Minibinder design against an alphaproteobacterial host attachment protein

This site asks a binder to pair with an exposed strand whose surroundings mix arginines, acidic side chains and small hydrophobic groups. Covering polar atoms costs them their water, so a binder must offer hydrogen bonds and suitable charges in return. The target is a host attachment protein from Alphaproteobacteria, possibly a single domain of it. All structures and binding outcomes here are predictions, with no affinity measurements behind them.

Target sequence: MKPVRTLVVLIDDDKMKLLENRGVGKGLQPLEEAEFSRKEAEALEYADQPGRSFESVGGMRHAMEPEKSVEEQQRDRWLREAVAHLSGRWAKEKFDRLVIAAPPKVLGQLRELLDRPLREALYAEVAKDLVNVPERDLPARFADVAAF

Starting binder sequence: SEEEREMMRLYFELSELAERLQAQADVPVPMEMERYDGRAMYFVVWENPEGTLLRRRLSLEDMRAVKAEFERALAQ

In silico complex, binder last:
């Protein structure tokens, strides 16, 4: 029987770290180029749209919509870029399921941003910022939801 | 599909069993259903002893196993 391959996403307001588990008790190993930061996302967005003004489409608001704070807008932009990056990595490799660890507010927003393939793969969520946890300690932090 | 209909029936059954468990033994086991593009996904949600909120997706097989576990707990 083929082992279950899990993509593990650690994400907060500033960066995303991608790891994999290749079966029960195999631990977690970072993917190649495992980290994607908010600073990287901002740099790529600028470079991919040359000539785009600061007044781009995402800056307009309708009179009937609730206004978001600057912080919420920046978080929403970061998380959209993070999901796009995650979706690209998901499409390149054959993972069986997805596990996400993030602060509660980030998880709530991610649920709205995940595309269909990622939503269908989502196996577990851990409402904790684990981005800075050493890799050797991570399996224990997921023990309630998965045996890594 | 037939699997989707069975999962929906199990969701309501599990929700009722969970209410009985909470009433009988004060053991909260909240269930959630989330719809995306007309498809239902089912989760169990709980808080670990450290206060971390956890959410785990249920397959049909998982839902059957959870039902058996709830029924055993109610029989105690």
């Amino acid at each position: 029987m083929k082992p279950v391959r899990t993509l593990v996403v650690l994400i907060d307001d500033d960066k995303m770290k991608l790891l994999e588990n290749r079966g029960v008790g195999k631990g977690l190993q970072p993917l190649e180029e495992a980290e994607f930061s908010r600073k990287e996302a901002e740099a790529l967005e600028y470079a991919d749209q040359p000539g785009r003004s600061f007044e781009s489409v995402g800056g307009m608001r309708h009179a009937m919509e609730p206004e978001k704070s600057v912080e919420e807008q920046q978080r929403d932009r970061w998380l959209r870029e993070a999901v796009a990056h995650l979706s690209g990595r998901w499409a390149k490799e054959k993972f069986d399921r997805l596990v996400i660890a993030a602060p509660p507010k980030v998880l709530g927003q991610l649920r709205e941003l995940l595309d269909r393939p990622l939503r269908e793969a989502l196996y577990a969520e851990v409402a904790k910022d684990l981005v800075n946890v050493p890799e050797r300690d991570l399996p224990a932090r997921f023990a309630d939801v998965a045996a890594f | 599909s037939e699997e989707e209909r069975e999962m929906m029936r199990l969701y309501f059954e599990l929700s009722e069993l969970a209410e009985r468990l909470q009433a009988q033994a004060d053991v909260p086991v909240p269930m959630e259903m989330e719809r995306y593009d007309g498809r239902a996904m089912y989760f169990v949600v709980w808080e670990n002893p450290e206060g971390t909120l956890l959410r785990r997706r249920l397959s049909l097989e998982d839902m059957r196993a959870v039902k058996a576990e709830f029924e055993r707990a109610l029989a105690q």

The binder has 76 residues, and every residue below numbered above 100 belongs to the target. The binder's third strand runs along target Y123 to A127, while its first two strands face R116, R119, E120, D144 and V145. Each mutant is made from the best design so far, the baseline, and compared with it.

The first mutant combines T52->V and L54->M on the third strand. T52 only grazes target V126, A127 and K128, while L54 rests against V126, D144 and V145. The pair is predicted to be neutral and is not kept. V52 settles against A127 and K128, but M54 leaves D144 and binder R55 stops packing against R111, so gains and losses may cancel.

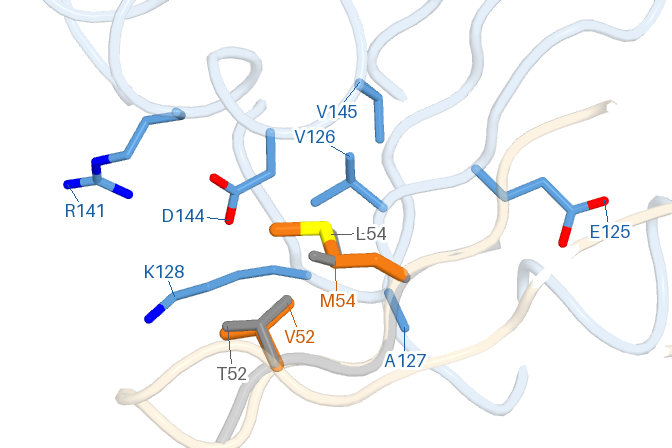
T52->V and L54->M near target V126, A127, K128, D144 and V145, with old side chains gray, new ones orange and target residues blue. Here and below, any dashes link polar atoms that lie close in one sampled model; the discussion ignores those that don't recur across predictions.

W46->F shrinks a second-strand aromatic that lies against target D144 and V145. The predicted effect is negligible, and W46 stays. Phenylalanine keeps only the D144 contact, suggesting that the reach to V145 adds little.

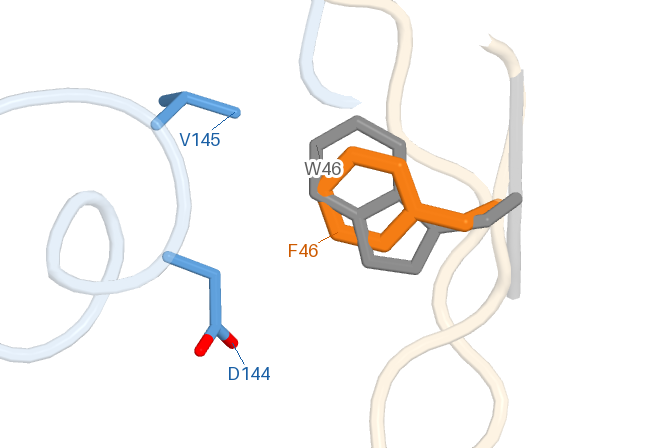
W46->F beside target D144 and V145.

Y36->W enlarges a first-strand ring that sits against target R116 and R119. By the model, the mutant is about as likely to bind as the baseline, which stands. Tryptophan keeps both arginines and adds D115. Either ring plausibly gives the arginines an adequate flat surface.

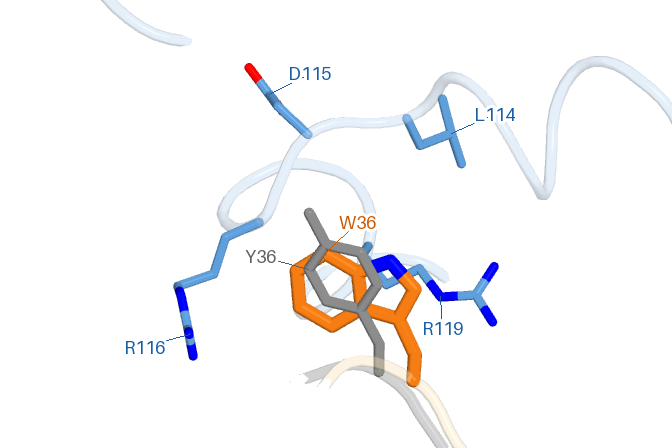
Y36->W with target D115, R116 and R119.

R57->W replaces a third-strand arginine that hydrogen-bonds to the backbone of target R119 and E120, packs against Y123 and pairs with it backbone to backbone. The mutation is predicted to be strongly deleterious and is dropped. No reliable bound arrangement emerges. A rigid indole probably cannot fit here and still satisfy the target's backbone.

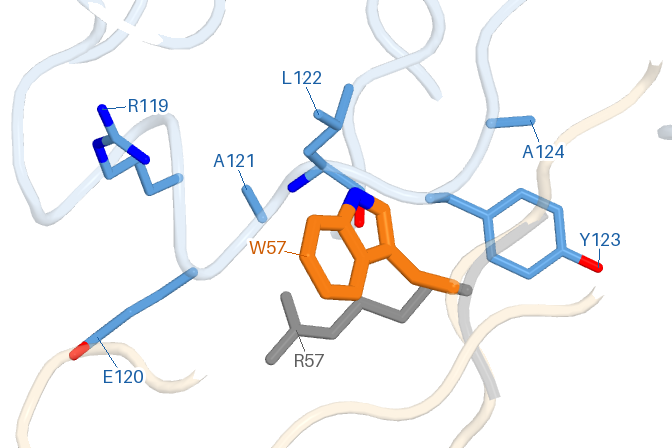
R57->W laid onto the baseline pose, near target R119 to A124.

V29->R and R57->Q come together, changing a loop valine with no lasting target contact and the same backbone-binding arginine. The predicted effect is positive, and this becomes the baseline. R29 also stays clear of the target. Q57 retains the Y123 contacts and bonds to the backbone of L122, while binder E34 and M41 lose touch with R119. A compact amide may suit this stretch of backbone, though neither mutation is tested alone.

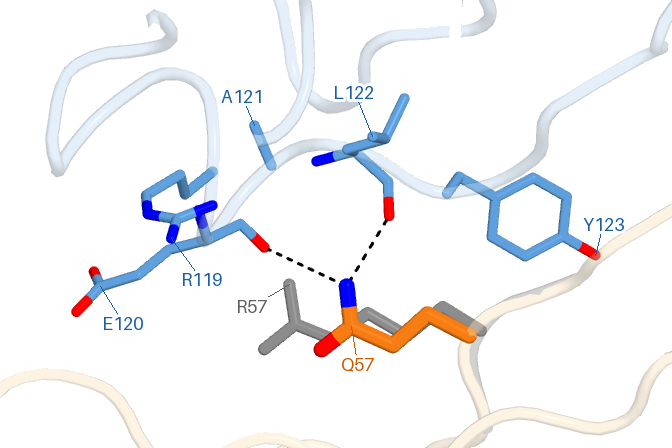
R57->Q among target R119, E120, L122 and Y123.

Next are L54->V and R56->E, at the leucine covering target V126, D144 and V145 and the arginine lying against Y123. This mutant is far less likely to bind, by the model, and is discarded. Both new side chains merely brush the target, and binder W46 loses V145. Thinner packing could be responsible, as could placing a carboxylate near D144.

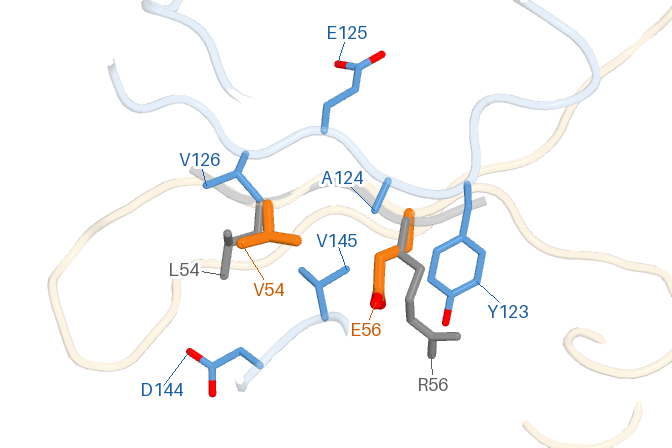
L54->V and R56->E facing target Y123 to V126, D144 and V145.

L54->Y and R55->W put aromatics at that leucine and its neighbor. R55 lies against target R111 despite their like charges, and holds E125 through packing, a salt bridge and backbone pairing. The predicted effect is strongly negative, so the baseline holds. The model cannot place this binder with confidence. Crowding by the rings and loss of the salt bridge are both plausible causes.

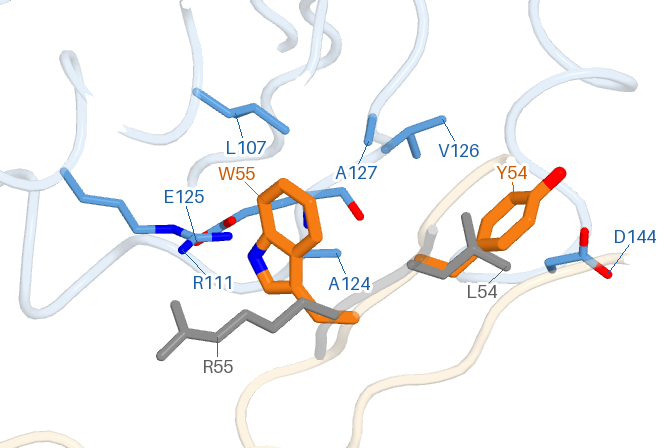
L54->Y and R55->W laid onto the baseline pose, near target R111, E125, V126 and D144.

P30->K changes a first-strand proline that has no persistent contact with the target. It is predicted to be beneficial and is carried forward. K30 makes no steady contact either, but binder E34 regains its salt bridge to R119 and M41 now touches E120. The effect seems indirect: replacing proline restores a backbone NH and may let the strand sit differently.

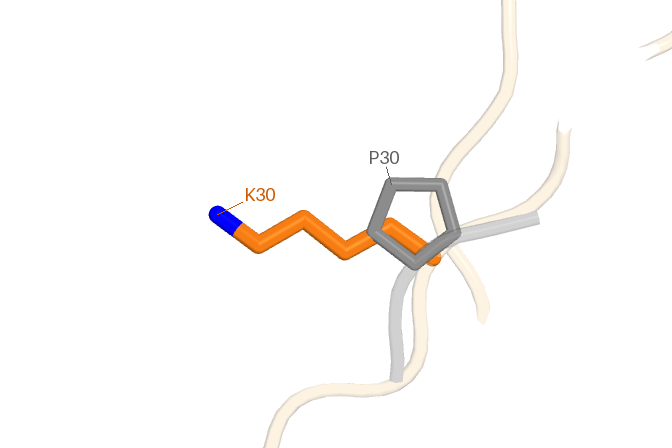
P30->K, with no target residue close enough to be drawn.

M41->Y and L54->I alter the second-strand methionine against target E120 and the leucine against V126, D144 and V145. By the model, the mutant is more likely to bind, and it becomes the baseline. Y41 packs against R119 and E120 and hydrogen-bonds to E120, while I54 keeps V126 and D144. Binder Q57 trades a backbone bond to E120 for one to R119, E34 loses its salt bridge, and W46 leaves V145. Tyrosine offers a hydroxyl that methionine lacks, and branched isoleucine suits a strand, so either could contribute.

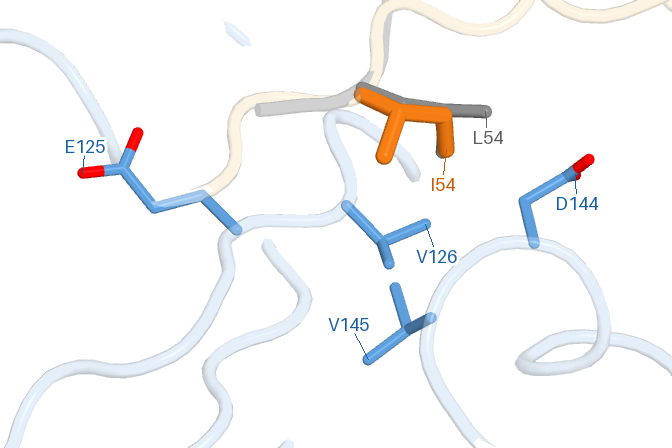
L54->I next to target V126, D144 and V145.

I54->G removes the side chain that rests on target V126 and D144. The mutation is predicted to be severely deleterious, and I54 remains. No dependable pose is found. Glycine probably both uncovers the hydrophobic patch and loosens the pairing strand.

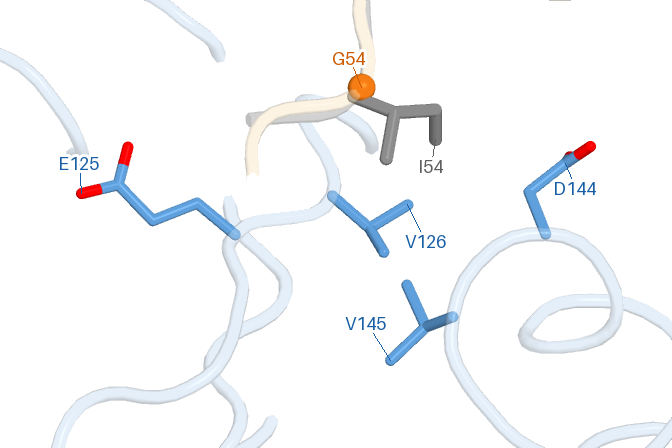
I54->G laid onto the baseline pose, near target V126, D144 and V145.

E34->R reverses a first-strand charge that now only skims target R111 and R119. The predicted effect is neutral, and it is not adopted. R34 forms a salt bridge with E125 but presses against the like-charged R111. Binder Y36 gains a bond to E112 and F43 meets L122, while Y36 and D37 lose their R116 interactions and I54 leaves D144. The interface appears to rearrange without net gain.

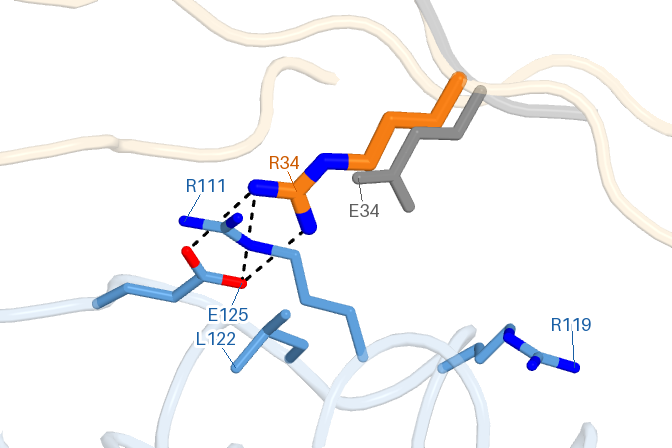
E34->R with target R111, R119, L122 and E125.

L53->A and I54->V shorten adjacent third-strand residues. L53 bonds to target A127 through its backbone alone, and I54 contacts V126 and D144. The pair is predicted to make little difference and is set aside. A53 keeps the backbone bond, V54 just brushes E125 and V145, and binder W46 takes over from N48 in bonding to D144. That valine is tolerated here points to R56->E as the likelier trouble in the earlier valine mutant, although the backgrounds differ.

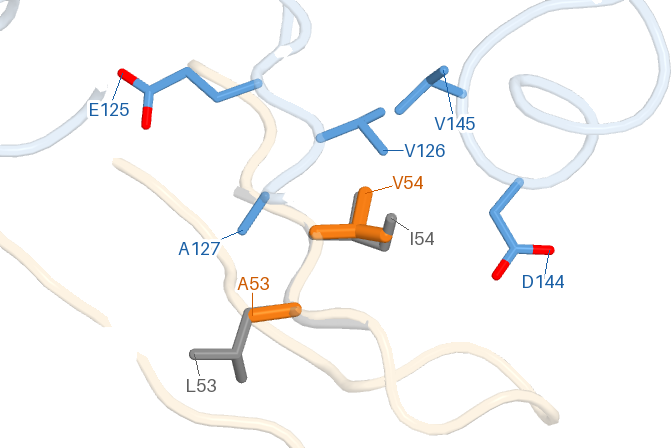
L53->A and I54->V along target E125 to A127, D144 and V145.

E19->R changes a helix residue with no steady target contact, and I54->L restores the original side chain where isoleucine meets V126 and D144. The mutant is less likely to bind, by the model, and is dropped. R19 stays off the interface, and binder L54 and W46 regain V145. However, R39 and Y41 lose their polar bonds to E120, Y41 leaves R119, and Y36 and the like-charged D37 approach E120. Poorer pairing of E120 may explain the result, but it cannot be assigned to one mutation.

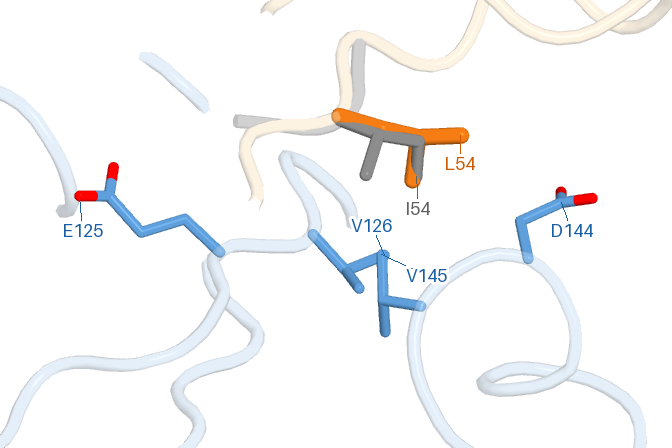
I54->L beside target V126, D144 and V145.

L53->P puts proline where the binder's backbone bonds to target A127. It is predicted to be neutral, leaving the baseline unchanged. The bond survives, presumably through the carbonyl since proline has no NH, and the ring touches A127. Binder W46 again replaces N48 at D144, which I54 no longer contacts. The backbone seems to matter more here than the side chain.

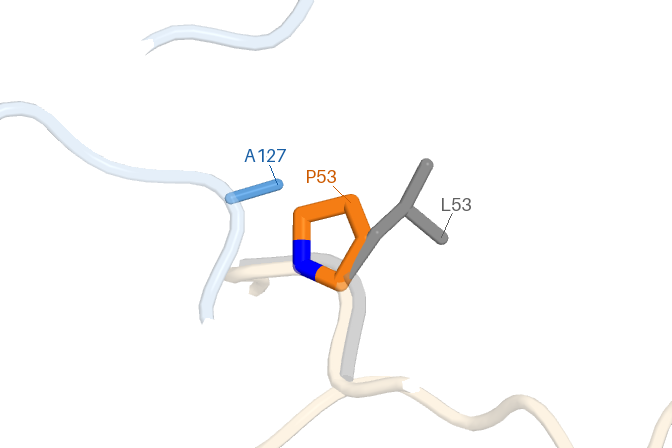
L53->P opposite target A127.

R55->E reverses the charge of the residue that bridges to target E125 and lies against R111. The predicted effect is sharply negative, so R55 is retained. The mutant has no well-defined binding mode. Any attraction to R111 is probably outweighed by turning the E125 salt bridge into a repulsion within the strand pairing.

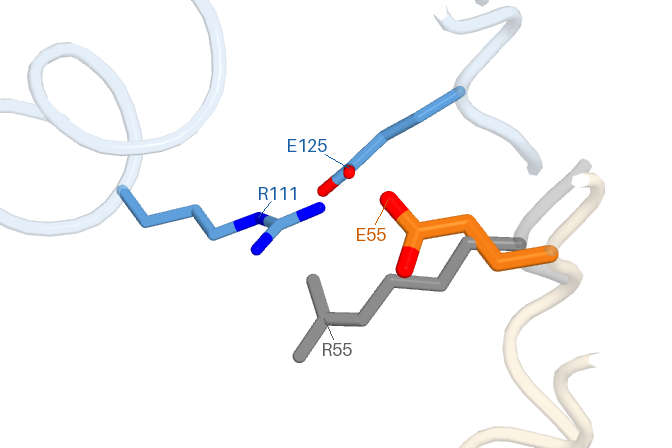
R55->E laid onto the baseline pose, with target R111 and E125.

Y41->N and L53->H replace the tyrosine that covers target R119 and bonds to E120, and the leucine paired with A127. By the model, this mutant is much less likely to bind, and it is not kept. N41 loses steady contact, while H53 preserves the backbone bond. Binder I54 leaves D144 and Q57 packs against Y123. Since position 53 accepts alanine and proline, losing the tyrosine is the likelier cause, though histidine is not tested alone.

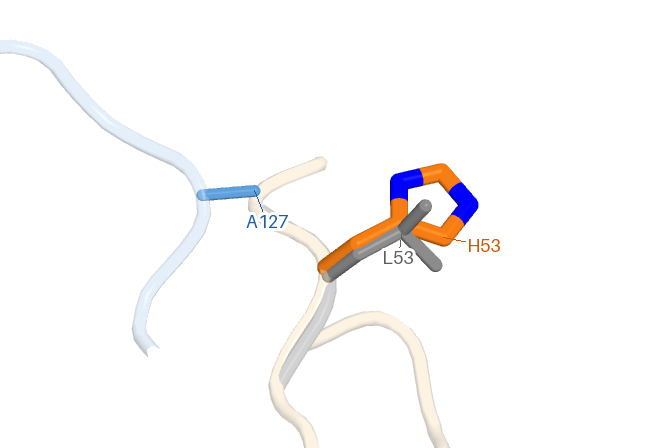
L53->H opposite target A127.

E34->A trims the glutamate that lightly touches target R111 and R119. The predicted effect is essentially nil, and E34 stays. Alanine makes no lasting contact, binder Y36 shifts from R116 toward R111 and E112, and D37 loses its salt bridge to R116. As with arginine at position 34, this edge seems to have comparable alternative arrangements.

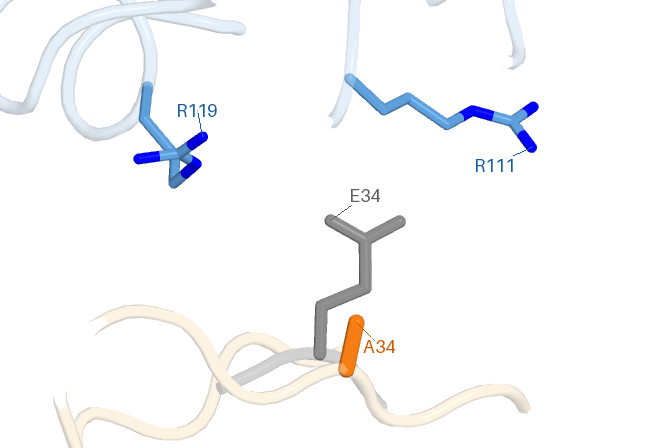
E34->A near target R111 and R119.

The best design overall carries V29->R, P30->K, M41->Y, L54->I and R57->Q. By the model, it is far more likely to bind than the starting binder, and its interface is predicted with confidence.

Final binder sequence: SEEEREMMRLYFELSELAERLQAQADVPRKMEMERYDGRAYYFVVWENPEGTLIRRQLSLEDMRAVKAEFERALAQ

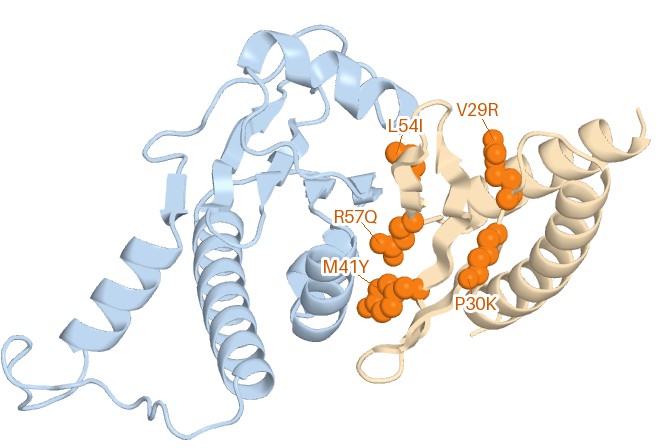
The final complex, with the target pale blue, the binder pale orange and side chains that differ from the start as orange spheres.

The predictions favor a binder strand paired with target Y123, E125 and A127 through the backbone of positions 57, 55 and 53. Along it, they favor an aliphatic side chain at 54 over V126, arginine at 55 for E125, arginine at 56 against Y123, and a flexible hydrogen-bond donor such as glutamine at 57 for the backbone around R119 and L122. Beside the strand, they favor tyrosine at 41 and arginine at 39 to engage E120, with aromatics at 36 and 46 against the target's arginines and D144. Positions 34, 52 and 53 appear permissive, and lysine is preferred to proline at 30, away from the interface.

The changes to avoid, by these predictions, are glycine at 54, glutamate at 55 and tryptophan at 57. Glutamate at 56, a short side chain at 41 and aromatics at 54 and 55 are also suspect, on the weaker evidence of paired mutations.